Mutating an antibody against a Carnobacterium DUF6054 family protein

The binder, an antibody Fv, covers a mixed surface on a DUF6054 family protein from Carnobacterium. A nonpolar patch, formed where a helix meets the C-terminus, lies beside a short stretch of strand and several charged side chains.

Target sequence: MAHFTKTITADYNEILNMLDTTIRNFGVSVKLVAENAVTVEKVEVTTRVYEKLFLRSSSYASISLTVIGNQEEVIISAIGAAGGEGLLNISWGAEKNFVTRLEKALIDQGF

Starting antibody: VH: QVQLQQPGAELVKPGASVKLSCKASGYTSIFAYIHWVKQRPGRGLEWIGRISLYSGSTKYNEKFKSKATLTVDKPSSTAYMQLSSLTSEDSAVYYCARREYSSDVDRFYWGQGTTLTVSS VL: QAVVTQESALTTSPGETVTLTCRSSTGAVTTSTFTNWVQEKPDHLFTGLIGGKNNRVPGVPARFSGSLIGDKAALTITGAQTEDEAIYFCALVFDNLRVFGGGTKLTVL

This is the structural model for those sequences.
């Protein structure tokens, strides 16, 4: 199971928007399929689940994205999962690629 | 090493407006904020506000909301602060300071400041 | 509105350790409070020293360190040098508002 955590000093809503744009740009089949947001004291937490379908292998991958904002500190946590029928050996790597692609995109943007 | 370029001095008349510039030298990330700070003798430092080079979004000290307007020109990586309806109380040194959206470190790189004189 | 308070002046000698403090009128400084320290030398030369989470800005000498002492932010200069004679400002961040202290004039004799 692929995952990463990264801390960025930036505005919470700007990071949420940047991540949404970055993930959607990974392909036309990428969809936001679930979202939840809560605030505890002054800490904001948003969870979003994105899915990408791989038609050739009848498999899919997801990213569970959690973004936590406390003042000017933003923590990004991404966890990938994959599933589907058909070629199971192919599906075990799809979530790693999805999460790794996001991490690389952040690194390429200077994070 | 990031360097911020600000004009050294500006002389303006009361009632006018002025637009102060802040340009980063070299190649720099657009994932950064430019903060603006006012310094008057005996008054210490006052934070005016900040603007994101990425989104153009602003946050202001309420004290300065009617005085200052922050903008960016993204292609040139230049931030601007316009000060309106100038009075002698606006005579000060104005600094810009850059903070990147980098890791968990909130580091600032300061410009040399622009000395604004409001005089008839 | 929060007021951020610093010592107005401190005197030290070369080689000594000196600690400057920074406190808020509205509450304790905590490990989650972003604190900035900046040095002003003559002719309005500002240099950032310590950023959020007490991390030293790259290029700043290792003798400068930021910490939390009780309910105050602190800047410690371990082995002060004559070139450290300057005014030191802290800033605390509350609800996206940065509030500067009045500055501490450090004299190194």
């Amino acid at each position: 199971m692929a995952h990463f955590t990264k801390t960025i000093t930036a505005d919470y809503n700007e990071i949420l928007n940047m991540l949404d744009t970055t993930i959607r740009n990974f392909g036309v089949s990428v969809k936001l399929v679930a979202e939840n947001a809560v605030t505890v004291e002054k800490v904001e937490v948003t969870t979003r689940v994105y899915e990408k379908l791989f038609l050739r292998s009848s498999s899919y991958a997801s990213i569970s994205l959690t973004v936590i904002g406390n003042q000017e500190e933003v923590i990004i946590s991404a966890i990938g999962a994959a599933g589907g029928e058909g070629l199971l050996n192919i599906s075990w790597g799809a979530e790693k690629n999805f999460v790794t692609r996001l991490e690389k995109a952040l690194i390429d943007q200077g994070f | 090493q990031v360097q911020l370029q600000q004009p050294g001095a500006e002389l303006v008349k009361p009632g006018a407006s002025v637009k102060l510039s802040c340009k980063a030298s070299g190649y720099t990330s657009i994932f950064a904020y430019i903060h603006w700070v006012k310094q008057r003798p005996g008054r210490g430092l006052e934070w005016i506000g900040r603007i994101s080079l990425y989104s153009g979004s602003t946050k202001y000290n309420e004290k300065f909301k009617s005085k200052a307007t922050l903008t960016v020109d993204k292609p040139s990586s230049t931030a601007y602060m316009q000060l309106s309806s100038l009075t002698s109380e606006d005579s000060a040194v104005y600094y810009c300071a850059r903070r990147e959206y980098s890791s968990d470190v909130d580091r600032f790189y300061w410009g040399q400041g622009t000395t604004l004189t409001v005089s008839s | 509105q929060a007021v951020v308070t610093q010592e107005s002046a401190l005197t030290t000698s070369p080689g000594e350790t000196v600690t400057l403090t920074c406190r808020s009128s509205t509450g304790a400084v905590t490990t989650s409070t972003f604190t900035n320290w900046v040095q002003e030398k003559p002719d309005h030369l500002f240099t950032g020293l310590i950023g959020g989470k007490n991390n030293r800005v790259p290029g700043v000498p290792a003798r400068f360190s930021g910490s939390l002492i009780g309910d105050k932010a602190a800047l410690t200069i371990t082995g002060a040098q004559t070139e450290d004679e300057a005014i030191y400002f802290c800033a605390l961040v509350f609800d996206n508002l940065r509030v500067f202290g009045g500055g501490t004039k450090l004299t190194v004799l």

The prefixes H: and L: mark heavy- and light-chain residues, numbered sequentially along each chain, and residues without a prefix belong to the target. Initially, the heavy chain covers Ala10, Ile15, Met18 and Phe111 and hydrogen-bonds to Glu14, while salt bridges reach Asp11, Lys42, Glu72 and Glu73.

Every structure and binding outcome here is predicted from a modelled interface, and none is measured. Each mutant is built on and compared with the reference, the best design so far.

Mutant 1 changes H:Phe31 to Val in CDR-H1, where the ring rests against Met18, Gln109 and Phe111. Predicted affinity is far lower, and the model finds no reliable placement for the antibody. In this setting, the shorter valine probably cannot replace the ring's broad nonpolar contact.

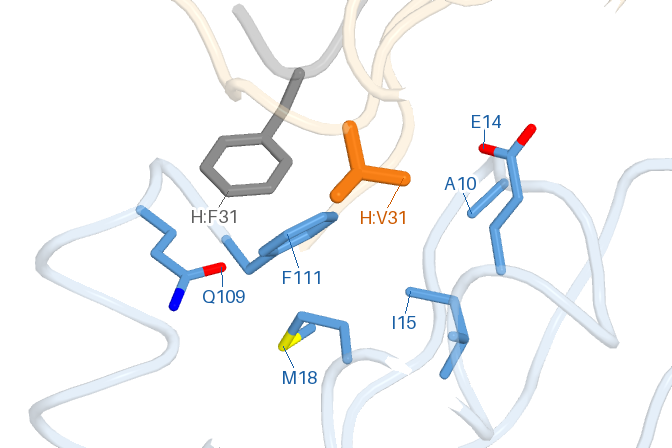
H:Phe31 to Val is shown near Met18, Gln109 and Phe111, with the old side chain gray, the new one orange and the target blue. Throughout, dashed lines are the polar contacts of just the one model drawn; the discussion ignores those that don't recur across predictions.

Mutant 2 changes H:Ser57 to Tyr, replacing a CDR-H2 hydrogen bond partner of Glu14. The score hardly moves. Tyrosine lies against Asn13 and Glu14 without that bond, and L:Asp95 adds packing on Lys42, but three heavy-chain aromatics each lose a contact. The gains and losses may cancel.

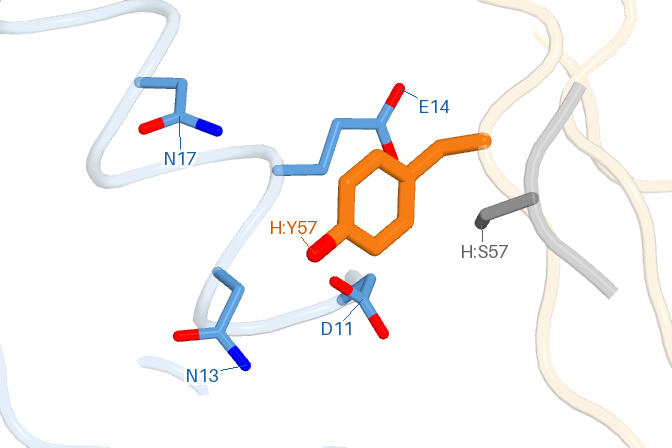
H:Ser57 to Tyr is shown with Asp11, Asn13, Glu14 and Asn17.

Mutant 3 changes L:Arg98 to Lys in CDR-L3, at a salt bridge with Glu72. It underperforms in silico. Lysine makes no lasting contact, and H:Arg99 also loses its bridge to Glu72, although L:Asn96 picks up Gln71. Charge alone seems insufficient: arginine's reach and broad hydrogen-bonding tip may matter too.

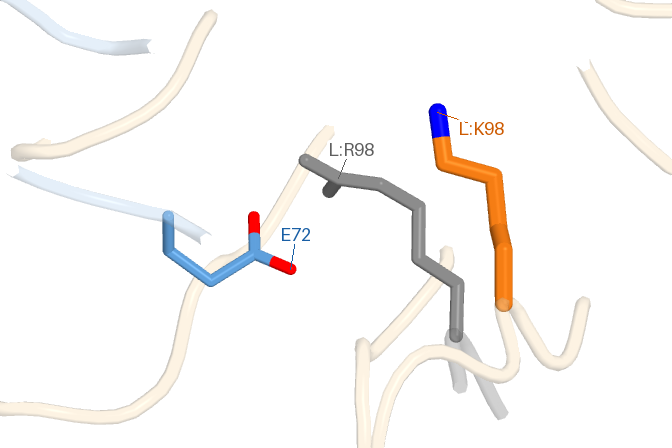
L:Arg98 to Lys is shown with Glu72.

Mutant 4 changes H:Ser57 to Thr, again at the hydrogen bond to Glu14. Predicted affinity is essentially unchanged. Threonine keeps the bond through its own hydroxyl. With tyrosine also tolerated, this position appears permissive.

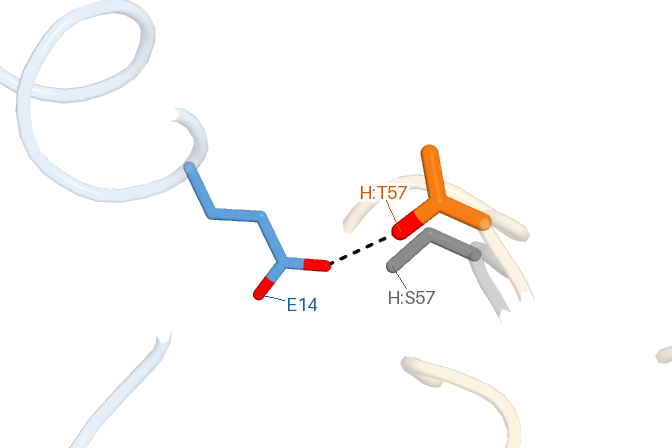
H:Ser57 to Thr is shown with Glu14.

Mutant 5 changes L:Arg98 to Gly, at the residue that pairs with Glu72. By the model, it is much less likely to bind, and no dependable complex emerges. Glycine removes the charge that lysine retains and may also loosen the loop, which could explain the larger penalty.

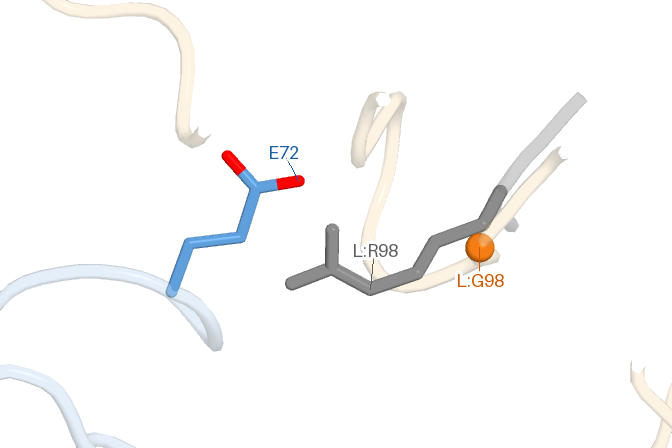
L:Arg98 to Gly is shown with Glu72.

Mutant 6 changes H:Tyr101 to Met in CDR-H3. The tyrosine contacts Ala10, Ile15 and Phe111 and hydrogen-bonds to Glu14. The modelled interaction gets stronger, and this mutant becomes the reference. Methionine keeps only Ala10 and Phe111, while H:Ser102 loses its backbone bond to Thr9 and H:Ser55 its packing on Glu14. These losses do not explain the gain, though a flexible nonpolar chain may fit the patch more comfortably than a rigid ring.

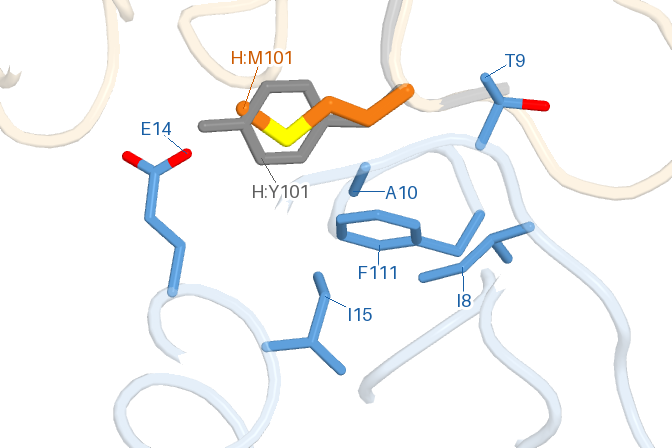
H:Tyr101 to Met is shown with Ala10, Glu14, Ile15 and Phe111.

Mutant 7 changes H:Ser102 to Val, at a CDR-H3 residue that now only grazes Ile8, Thr9 and Gly110. It is inferior by the score. Valine finds no stable partner and the antibody shifts, bringing H:Phe31 onto Ile8 and Gly110 while H:Tyr33 and H:Ser52 lose hydrogen bonds to Glu14. A branched side chain may disturb how this loop sits.

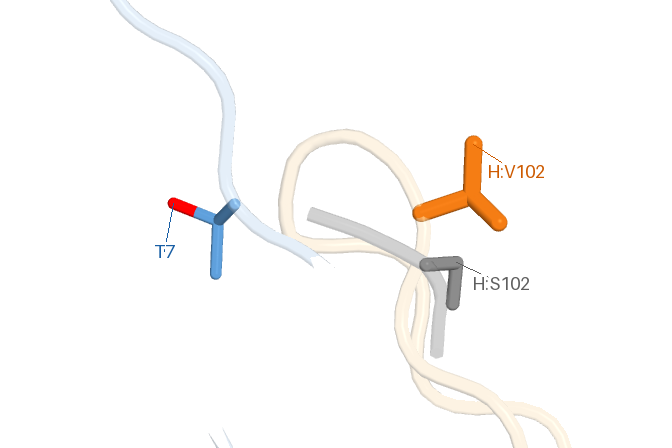
H:Ser102 to Val is shown near Thr7, with the old binder laid onto the new pose.

Mutant 8 changes L:Asn96 to Arg in CDR-L3, where asparagine lightly brushes Gln71 and Glu72. The two designs score about equally, so the reference stays. Arginine forms salt bridges with Asp11 and Glu44 and a hydrogen bond to the Gln71 backbone. The cost of ordering a long side chain and displacing its water may offset these bonds.

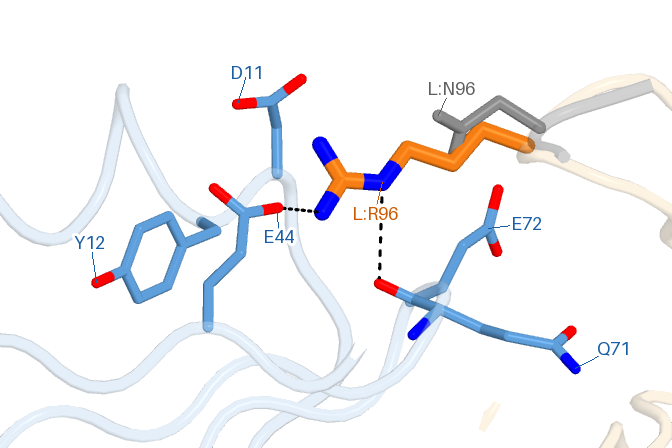
L:Asn96 to Arg is shown with Asp11, Glu44, Gln71 and Glu72.

Mutant 9 combines H:Phe31 to Val with H:Ser102 to Val. The ring sits on Met18, Gln109 and Phe111, and the serine skims Ile8, Thr9 and Gly110. The modelled interaction gets much weaker, with no credible bound arrangement. The drop exceeds that for H:Ser102 to Val alone, suggesting that losing the ring adds to the damage here.

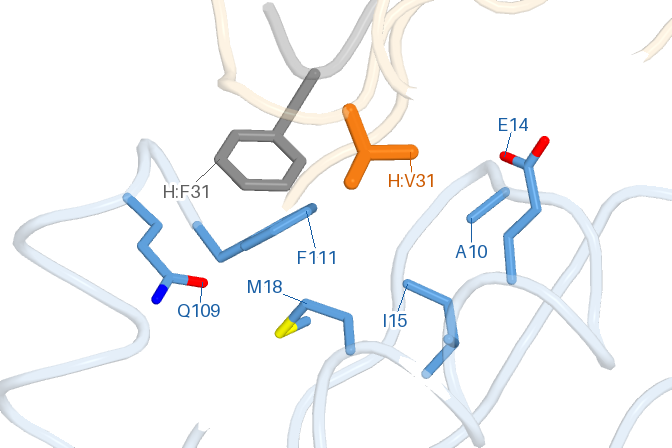
H:Phe31 to Val, one of the two mutations, is shown with Met18, Gln109 and Phe111.

Mutant 10 pairs H:Tyr33 to His in CDR-H1 with H:Arg99 to Leu in CDR-H3. The tyrosine packs against Ala10 and Glu14 and hydrogen-bonds to Glu14 and the Asp11 backbone; the arginine contacts Thr9 and bridges to Glu72. Predicted affinity is lower. The antibody moves, leaving histidine against Thr9 and leucine just within reach of it. The lost polar bonds are a likely cause, but neither mutation can be blamed separately.

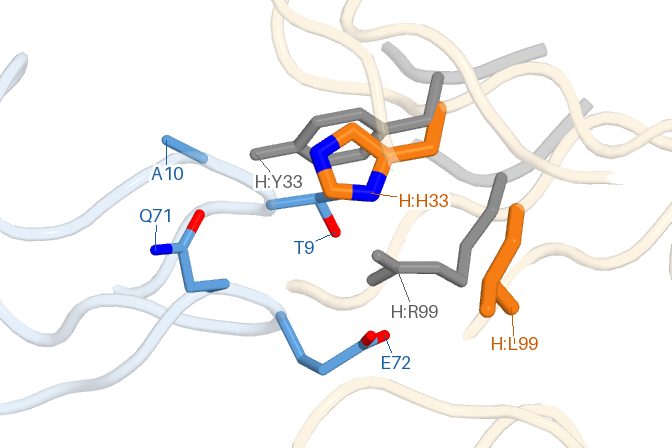
H:Tyr33 to His and H:Arg99 to Leu are shown with Thr9, Ala10, Gln71 and Glu72, with the old binder laid onto the new pose.

Mutant 11 changes H:Ser52 to Tyr in CDR-H2, where serine hydrogen-bonds to Glu14. This design is far inferior by the score, and its position on the target is uncertain. Unlike the H:Ser57 site, this one probably lacks room for a ring.

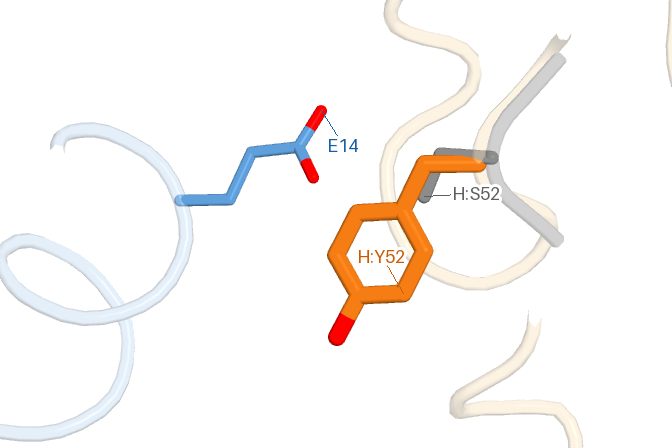
H:Ser52 to Tyr is shown with Glu14.

Mutant 12 combines H:Glu100 to Pro with H:Asp104 to Pro in CDR-H3. The two acids make only glancing contact, with Thr9 and Thr7 respectively. It outperforms in silico and becomes the reference, carrying H:Met101 forward. H:Pro100 remains marginal, while H:Pro104 rests on Thr7 and its backbone accepts a hydrogen bond from Thr9. Prolines may stiffen the loop in a suitable shape, and removing two negative charges may help near an acidic surface. Their separate contributions are unknown.

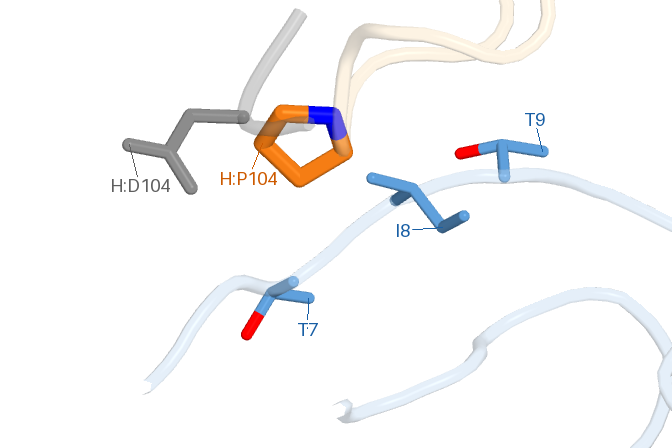
H:Asp104 to Pro is shown with Thr7, Ile8 and Thr9, with the old binder laid onto the new pose.

Mutant 13 pairs H:Phe31 to Val with L:Asn96 to Arg. The ring still covers Met18, Gln109 and Phe111, and the asparagine just reaches Glu72. Predicted affinity stays level, and neither mutation is kept. Valine contacts Gly110 and Phe111, arginine bridges to Glu44, and H:Tyr54 gains contacts with Gln109 and Phe111. These may balance the loss of the H:Ser29 bond to the Gln109 backbone and of H:Pro104 packing on Thr7.

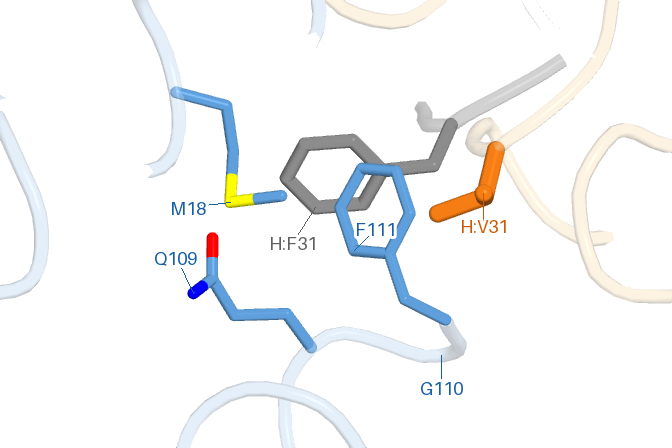
H:Phe31 to Val, from this double mutant, is shown with Met18, Gln109, Gly110 and Phe111.

Mutant 14 changes H:Ser102 to Val, now that the serine lies against Phe111. The model rates it less likely to bind. Valine touches both Gly110 and Phe111, but the H:Pro104 backbone bond to Thr9 disappears. Once more, branching here seems to unsettle the loop.

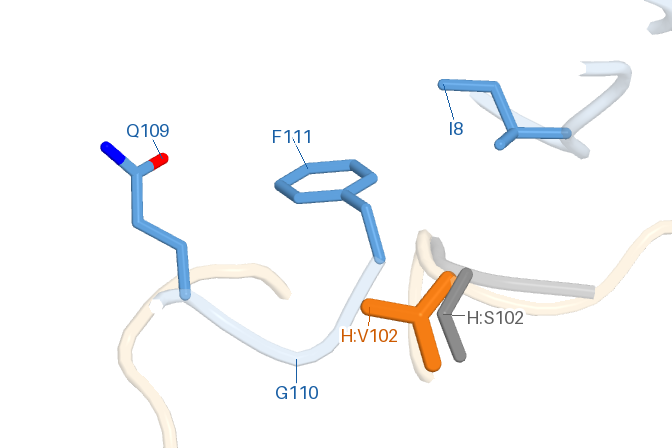
H:Ser102 to Val is shown with Ile8, Gln109, Gly110 and Phe111.

Mutant 15 changes H:Phe31 to Val alone, replacing the ring on Met18, Gln109 and Phe111. It ties with the reference in silico and is not adopted. Valine and H:Tyr54 make the same new contacts as in mutant 13, and H:Ser29 again loses its bond. The added arginine is therefore unnecessary for this tolerance. The remodelled CDR-H3 probably holds the antibody well enough to spare the ring.

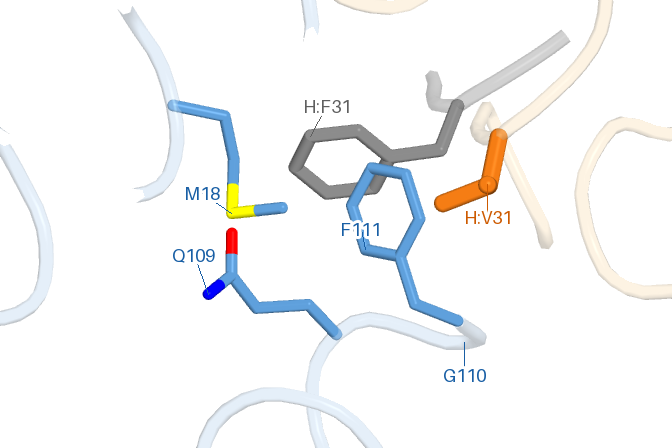
H:Phe31 to Val is shown with Met18, Gln109, Gly110 and Phe111.

The best design overall is mutant 12, carrying H:Glu100 to Pro, H:Tyr101 to Met and H:Asp104 to Pro. Its predicted affinity is far higher than the starting antibody's, and the modelled interface has moderate confidence.

Final antibody: VH: QVQLQQPGAELVKPGASVKLSCKASGYTSIFAYIHWVKQRPGRGLEWIGRISLYSGSTKYNEKFKSKATLTVDKPSSTAYMQLSSLTSEDSAVYYCARRPMSSPVDRFYWGQGTTLTVSS VL: QAVVTQESALTTSPGETVTLTCRSSTGAVTTSTFTNWVQEKPDHLFTGLIGGKNNRVPGVPARFSGSLIGDKAALTITGAQTEDEAIYFCALVFDNLRVFGGGTKLTVL

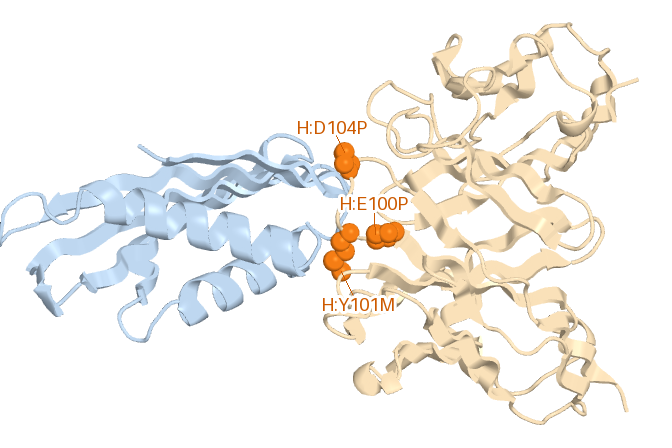
The final complex is shown with the target pale blue, the binder pale orange and the mutated side chains as orange spheres.

Against this target, the predictions favor a proline-containing CDR-H3 whose backbone hydrogen-bonds to Thr9 through H:Met101, H:Ser103 and H:Pro104. They favor methionine over tyrosine against Ala10 and Phe111, with small H:Ser102 alongside. H:Phe31 covers Met18 and Phe111, and valine matches it only with all three CDR-H3 mutations present.

Glu14 is met by hydroxyls from H:Tyr33, H:Ser52, H:Ser55 and H:Ser57, the last of which tolerates substitution. Complementary charges complete the site: H:Arg50 and H:Arg99 at Glu72, L:Lys53 at Glu73 and L:Asp95 at Lys42. Extra salt bridges from L:Arg96 bring no predicted gain.

The predictions disfavor a ring in place of H:Ser52, valine in place of H:Ser102, and replacing H:Tyr33 and H:Arg99 together. They also favor keeping L:Arg98, although its bridge to Glu72 is not evident in the final model.